# Mutating an antibody Fv against L-ectoine synthase

The surface this antibody Fv covered on bacterial L-ectoine synthase consisted mostly of β-strands and their adjoining loops, with a mix of charged, aromatic and aliphatic side chains.

Target sequence: MSVDRIAWSRVEDVPTIELKPGIEYSHRLITQEGQGSSFSFHITSIAAGFEHEARGDGEHESVLYCLHGGSTQTLPDGTVHEFRPGDAVYLPREHEYHHAVGPAGLVMAVSCTPSR

Starting Fv: VH: EVQLVESGGGLVQPGGSLRLSCAASGFSFKIRSMNWVRQAPGKGLEWVGEIKAQAFSYTTHYAESVKGRFTISRDDSKNSLYLQMNSLKTEDTAVYYCARYIMFVVYFFGLEFGLDPWGQGTTVTVSS VL: DIVMTQTPLSLSVTPGQPASISCKSSQSLVNQFGLTMLNWVLQKPGQSPQRLIYEASKRSSGVPDRFSGSGSGTDFTLKISRVEAEDVGVYYCMQLLGPPTFGQGTKLEIK

Co-folded model of the target and the binder:
Amino acid sequence: MSVDRIAWSRVEDVPTIELKPGIEYSHRLITQEGQGSSFSFHITSIAAGFEHEARGDGEHESVLYCLHGGSTQTLPDGTVHEFRPGDAVYLPREHEYHHAVGPAGLVMAVSCTPSR
Amino acid sequence: EVQLVESGGGLVQPGGSLRLSCAASGFSFKIRSMNWVRQAPGKGLEWVGEIKAQAFSYTTHYAESVKGRFTISRDDSKNSLYLQMNSLKTEDTAVYYCARYIMFVVYFFGLEFGLDPWGQGTTVTVSS
Amino acid sequence: DIVMTQTPLSLSVTPGQPASISCKSSQSLVNQFGLTMLNWVLQKPGQSPQRLIYEASKRSSGVPDRFSGSGSGTDFTLKISRVEAEDVGVYYCMQLLGPPTFGQGTKLEIK
């Protein structure tokens, strides 16, 4: 592992990680193990129509960026946000929202620190 | 601490009405679907109905045994769930529990679901 | 409604011996995402119900590893490898594919 070198990663060259089979998949493009990065960068896909409660783990903060499809995010106060291609979402270490993935599914880039 | 506390049970005559409450704390009530489940003396668990969160327009569903007689409602500003029971019958005698439906994705690596937690229950007795 | 059928309805077990509870659903409990929508719930004497197993085989937090769930589709089993006194209570299987329904319950007692 080298930390002082430019590194390239292509999504088709990394294995698909089944975070939950049939529901959520990740391609881990930049990681601590692969590149020695303090940040990770993943492409994550979530199945169309899946609904769940998203929660922070108290350790990681993240940025989500919608590439394809979309979802609806509902905050604890009831405020509803659309997550559409081109939108970014910052998730602090502690967070909670209801997540409803749209009929076209969701493909997003996820960057988080510390690295996963 | 996540807690659900039911209240409002009591003795009522057949044909009467009663309103149960469930006070929620320790979680974001407004975004959760909530359920009522009952247990007649010496019997098993029977689902009564559900009310979905605001994002689903508070849609309700009921067991056939109570449809038309029971109404589930909620007040998100008070973190409270309600069960209005009308036209009560002796077979409605039971301990009534509220329960939270969960579908958690934990750290993007775990998924868990079910009714959790359950309240302590409130007893409804329908007799002459 | 999806009918859940448990057997046996009553079980008396010598401490330290295994126990097995069967649950059968009237239709497959696998949802559109491939999740098996089957939970096991335990109600100890004088207590409210509590979730024991979710997704047929996954233990809830705090549940001892002597409890195991298995099965898929329509046939499910809960096993206790060595029954202890604290395991006394009524065990219910519950489906969450549609409006929730429960099995009749299996009362576990110590001989």

All structures and outcomes here were computed, by modelling each complex and evaluating its interface, and none was measured. Binder residues are marked HC (heavy chain) or LC (light chain) and numbered sequentially along each chain; unmarked numbered residues are the target's.

## Step 1: HC Lys30Phe

Here's the deal with HC Lys30Phe: it was predicted to bind worse than the start. The lysine had lain against Asp77 and Gly78, hydrogen bonding to the Asp77 backbone. Phenylalanine cannot supply that side-chain bond, but the variant's pose was too uncertain to establish a cause.

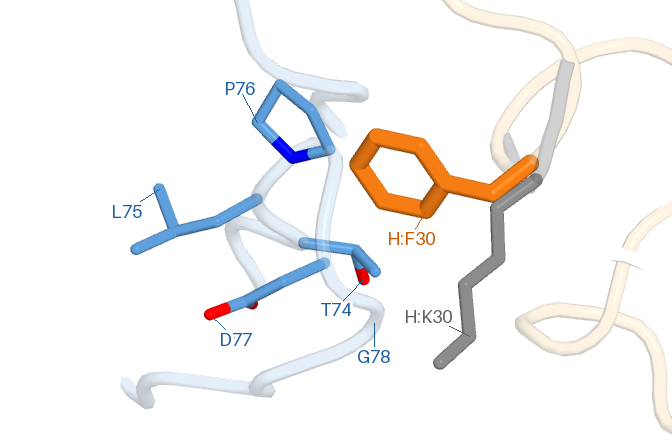
HC Lys30Phe overlaid on the earlier pose near target Pro76, Asp77 and Gly78, with the old side chain gray, the new one orange and target residues blue. Only one of the repeated predictions is pictured each time, with dashes for its possible hydrogen bonds; the text goes by what most predictions agree on, which may be fewer bonds.

## Step 2: HC Gln54Leu

HC Gln54Leu left predicted binding about as tight as before. Either side chain only grazed Gly78, and although HC Lys30 lost its packing there, the start remained the running best.

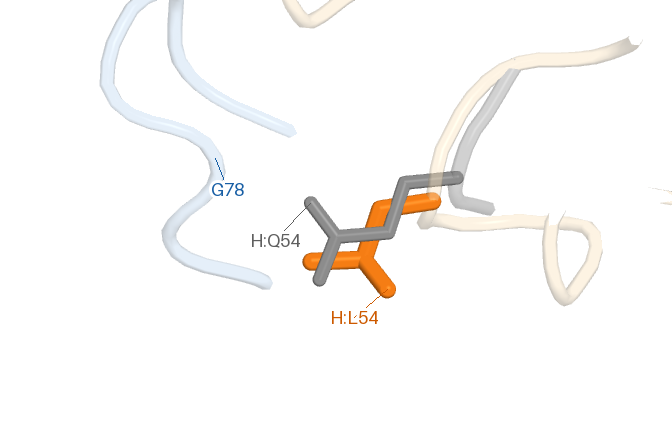
HC Gln54Leu beside target Gly78.

## Step 3: HC Phe56Lys

With HC Phe56Lys, predicted binding went up. The ring had rested against Glu51 and His98, whereas lysine formed a salt bridge with Glu51. A positive partner probably suited that carboxylate better, even with HC Val105 losing contact with Phe50. The mutation was kept.

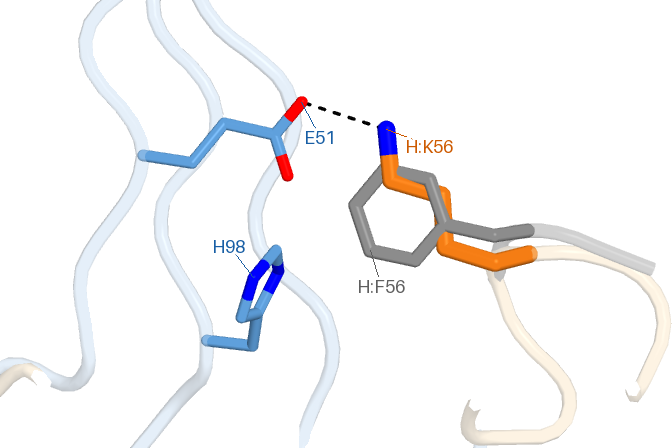
HC Phe56Lys with target Glu51 and His98.

## Step 4: HC Gly110Glu

HC Gly110Glu was roughly neutral for computed binding. Glycine had brushed Lys20, and glutamate found no consistent partner. Elsewhere, HC Tyr107 gained contacts with Arg55 and Cys112, while LC Lys58 approached the like-charged Lys20. The glycine stayed.

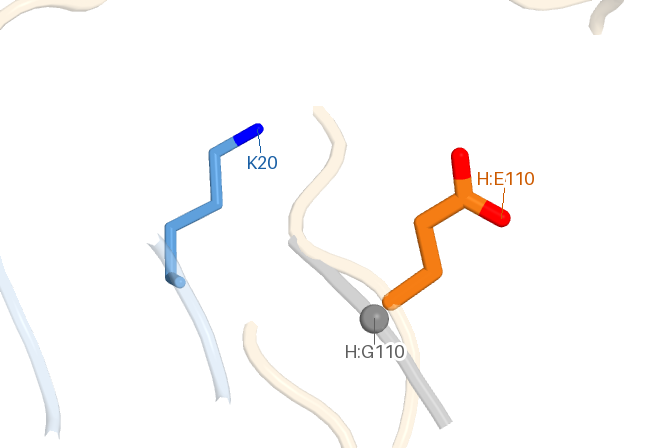
HC Gly110Glu near target Lys20.

## Step 5: HC Val106Asp

Given HC Val106Asp, the Fv was predicted to bind better. Valine had hardly reached Arg55, while aspartate formed a salt bridge with Arg116, plausibly putting an idle position to work in a basic neighbourhood. HC Ser28 also gained contacts with Glu96. This became the running best.

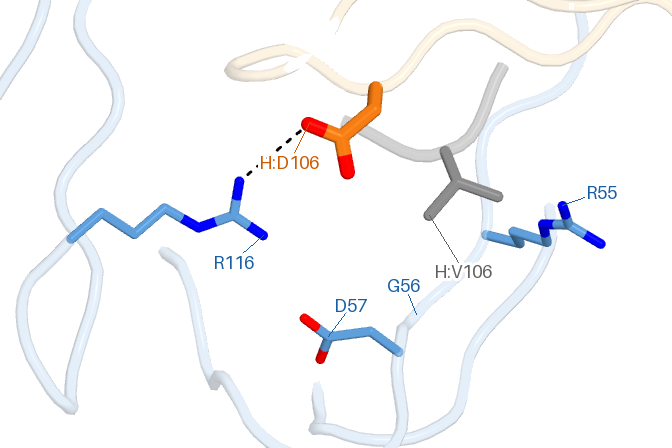
HC Val106Asp with target Arg55, Asp57 and Arg116.

## Step 6: HC Tyr107Asn

The HC Tyr107Asn variant bound worse in the prediction. Tyrosine had nestled among Thr44, Ile46, His52, Ala54, Leu64 and Met108, hydrogen bonding to Tyr97 and His99 and, through its backbone, to His42 and Thr44. Asparagine made only glancing contacts, probably being too small to fill this pocket.

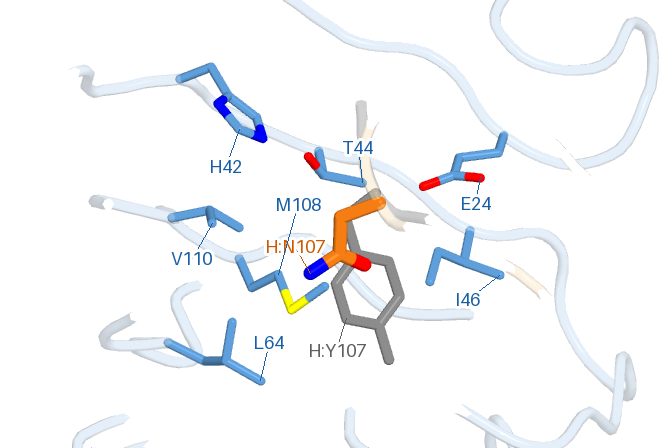
HC Tyr107Asn among target Thr44, Ile46, Leu64 and Met108.

## Step 7: HC Leu111Ile

HC Leu111Ile left the modelled Fv binding less tightly. Isoleucine retained leucine's contacts with Lys20 and Ile23 and added Phe50, so the contacts did not explain the drop.

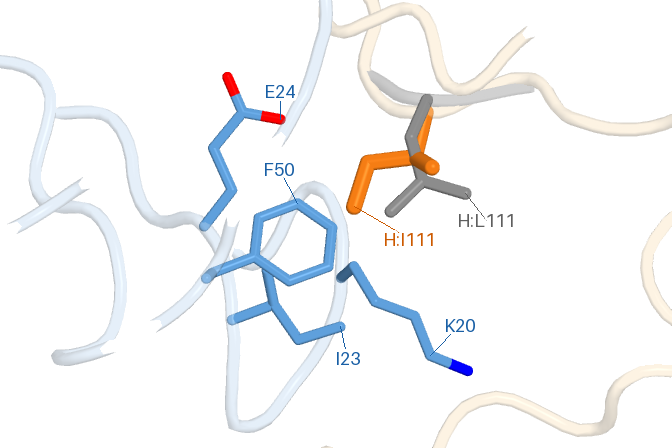
HC Leu111Ile with target Lys20, Ile23 and Phe50.

## Step 8: HC Phe108Ser

As for HC Phe108Ser, computed binding went down. Phenylalanine had leaned on Arg28, His42 and Arg116, with a backbone hydrogen bond to Arg28. Serine merely skimmed Asp57. HC Tyr107 picked up Arg28, but that apparently could not replace the ring's broad surface.

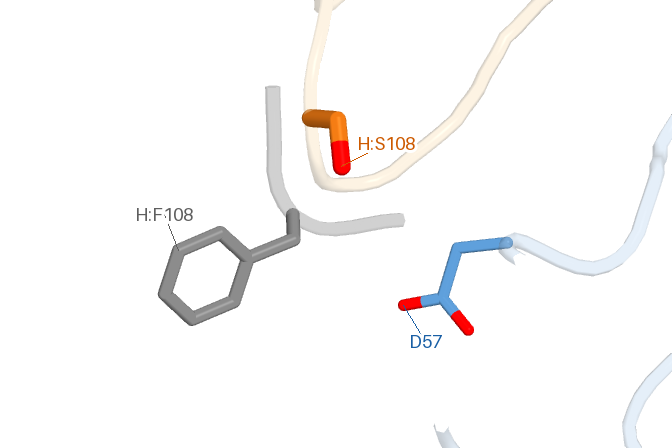
HC Phe108Ser near target Asp57, with the old binder overlaid on the new pose.

## Step 9: HC Tyr107Leu

HC Tyr107Leu was unfavorable for predicted binding. Leucine settled against Met108 and Val110 but lost tyrosine's hydrogen bonds and most of its packing, suggesting that hydrophobicity alone was not enough.

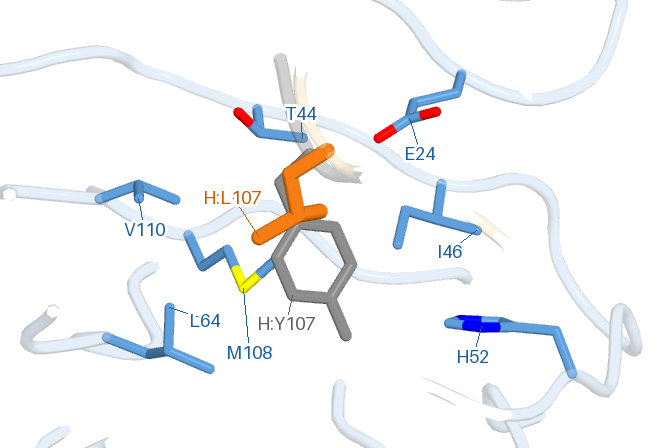
HC Tyr107Leu among target His52, Leu64, Met108 and Val110.

## Step 10: HC Arg32His

Given HC Arg32His, the Fv was expected to bind far better. Histidine stayed against Glu53 but gave up arginine's salt bridges to Glu53 and Glu96. Meanwhile, HC Ile31 shifted from His98 to Glu53, HC Ala55 met His98, and HC Gln54 hydrogen bonded to the Gly78 backbone. The shorter residue may have let its neighbours seat better, though the contacts hardly explained so large a gain. It was carried forward.

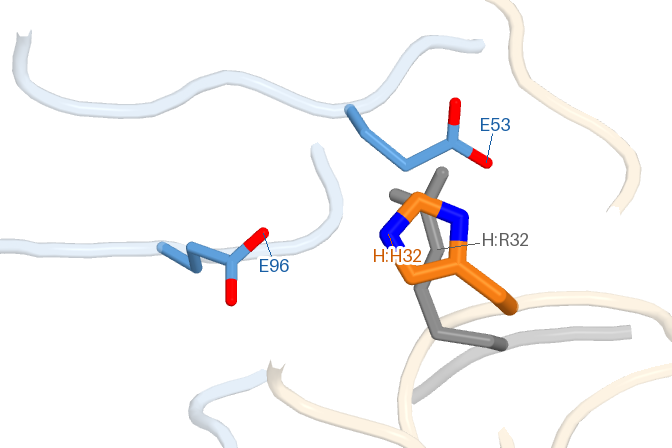
HC Arg32His with target Glu53 and Glu96.

## Step 11: HC Asp106Leu

Here's the story on HC Asp106Leu: it was predicted to bind worse. Leucine traded the Arg116 salt bridge for packing against Arg55. With valine also behind aspartate, charge seemed to matter more here than nonpolar bulk.

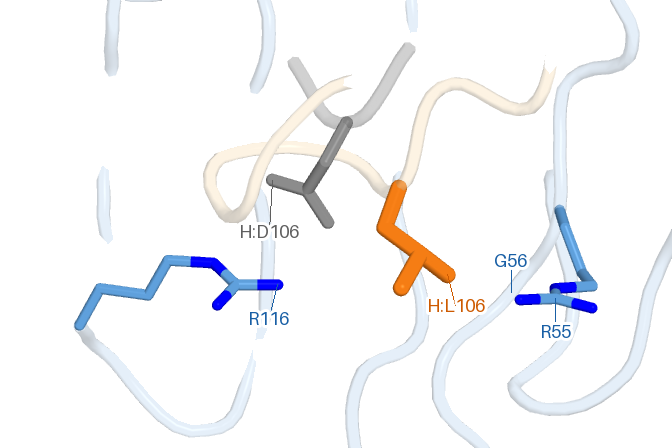
HC Asp106Leu with target Arg55, Gly56 and Arg116.

## Step 12: HC Lys30Ser

HC Lys30Ser left the modelled Fv binding more tightly. Lysine had stretched along Pro76, Asp77 and Gly78; serine moved the hydrogen bond from the backbone of Asp77 to that of Pro76. HC Ile31 gained Pro76 and HC Ala55 gained Thr74, though HC Gln54 lost its Gly78 bond. A small donor probably fitted this loop better than lysine or phenylalanine. Serine joined the running best.

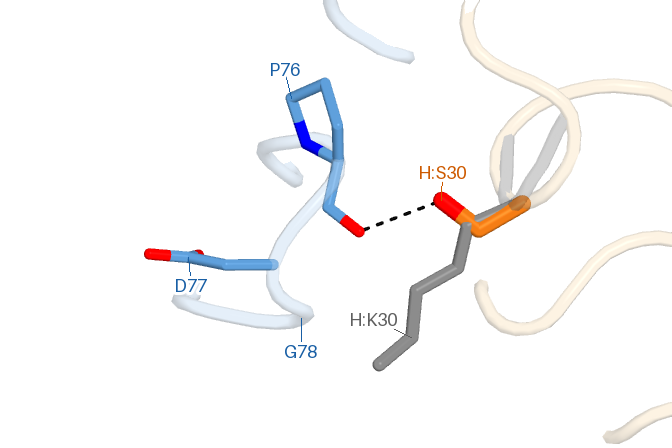
HC Lys30Ser beside target Pro76, Asp77 and Gly78.

## Step 13: HC Tyr107Ala

With HC Tyr107Ala, predicted binding fell. Alanine lost the ring's packing and the hydrogen bonds, only brushing Leu19, Glu24 and His42, and presumably left the pocket largely empty.

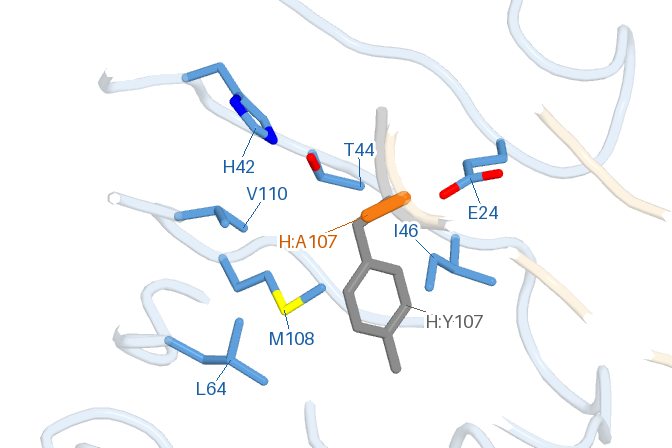
HC Tyr107Ala among target Glu24, His42, Thr44 and Met108.

## Step 14: HC Val105Thr

HC Val105Thr was strongly unfavorable for computed binding. Threonine kept valine's His52 contact and backbone pairing with Glu53, and added a hydrogen bond to Glu24. However, HC Tyr107 lost its backbone bonds to His42 and Thr44, and HC Leu111 lost Ile23. Despite the similar shape, the new hydroxyl may have tugged the HC CDR3 loop out of place.

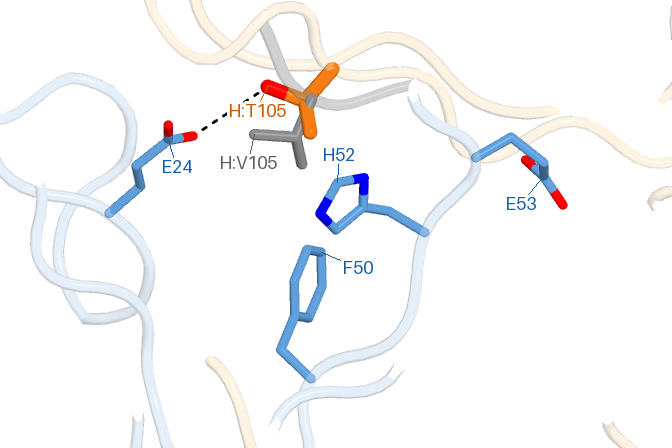
HC Val105Thr with target Glu24, His52 and Glu53.

## Step 15: HC Tyr101Phe

Given HC Tyr101Phe, the Fv was expected to bind much the same. Both rings made only marginal contact with Glu53, so the hydroxyl probably contributed little. The running best kept its tyrosine.

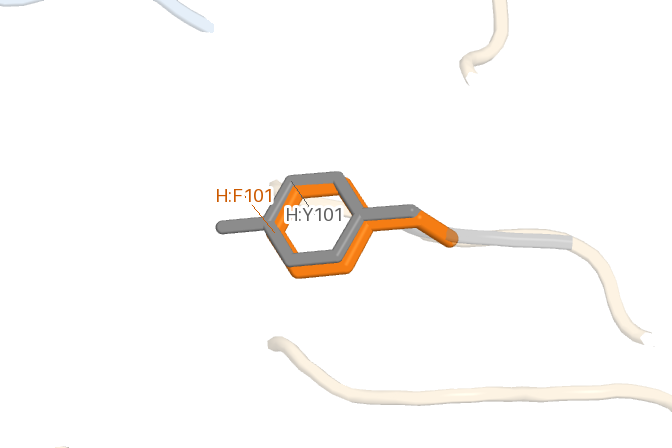
HC Tyr101Phe, with no target residue near enough to draw.

## Step 16: HC Tyr107Glu

The HC Tyr107Glu variant was predicted to bind worse. Glutamate replaced tyrosine's packing and hydrogen bonds with faint contacts to Leu19, Glu24, His42 and Thr44. Losing the ring was the likely cause again, and a carboxylate probably suited this partly hydrophobic pocket poorly.

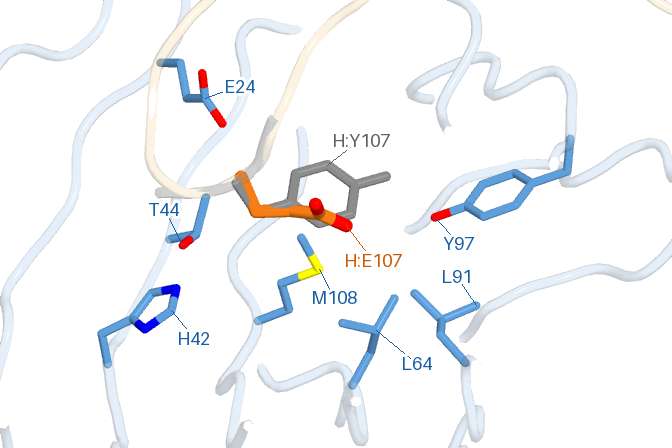
HC Tyr107Glu among target Glu24, His42, Tyr97 and Met108.

## The overall best

The best design was HC Lys30Ser+Arg32His+Phe56Lys+Val106Asp. It had a confidently modelled interface and was predicted to bind far better than the start.

Final Fv: VH: EVQLVESGGGLVQPGGSLRLSCAASGFSFSIHSMNWVRQAPGKGLEWVGEIKAQAKSYTTHYAESVKGRFTISRDDSKNSLYLQMNSLKTEDTAVYYCARYIMFVDYFFGLEFGLDPWGQGTTVTVSS VL: DIVMTQTPLSLSVTPGQPASISCKSSQSLVNQFGLTMLNWVLQKPGQSPQRLIYEASKRSSGVPDRFSGSGSGTDFTLKISRVEAEDVGVYYCMQLLGPPTFGQGTKLEIK

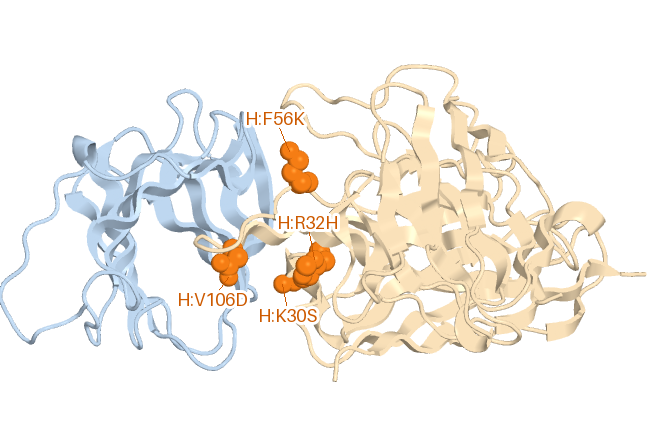
The final complex, with the target pale blue, the binder pale orange and the mutated side chains as orange spheres.

## What this target wants from a binder

The predictions favored an interface centred on HC CDR3. HC Met103 and HC Val105 paired with the Glu53 backbone, HC Tyr107 filled the pocket and bonded to Tyr97 and His99, and HC Phe108 covered Arg28, His42 and Arg116. HC Leu111, LC Phe33 and LC Leu35 shared the patch around Ile23.

Around that core, they favored a positive side chain at HC 56 for Glu51, a negative one at HC 106 for Arg116, a small hydrogen-bond donor at HC 30, and histidine over arginine at HC 32, despite arginine's salt bridges.

They argued against removing the rings at HC 107 and HC 108, and against phenylalanine at HC 30, aliphatic residues at HC 106, isoleucine at HC 111 and especially threonine at HC 105.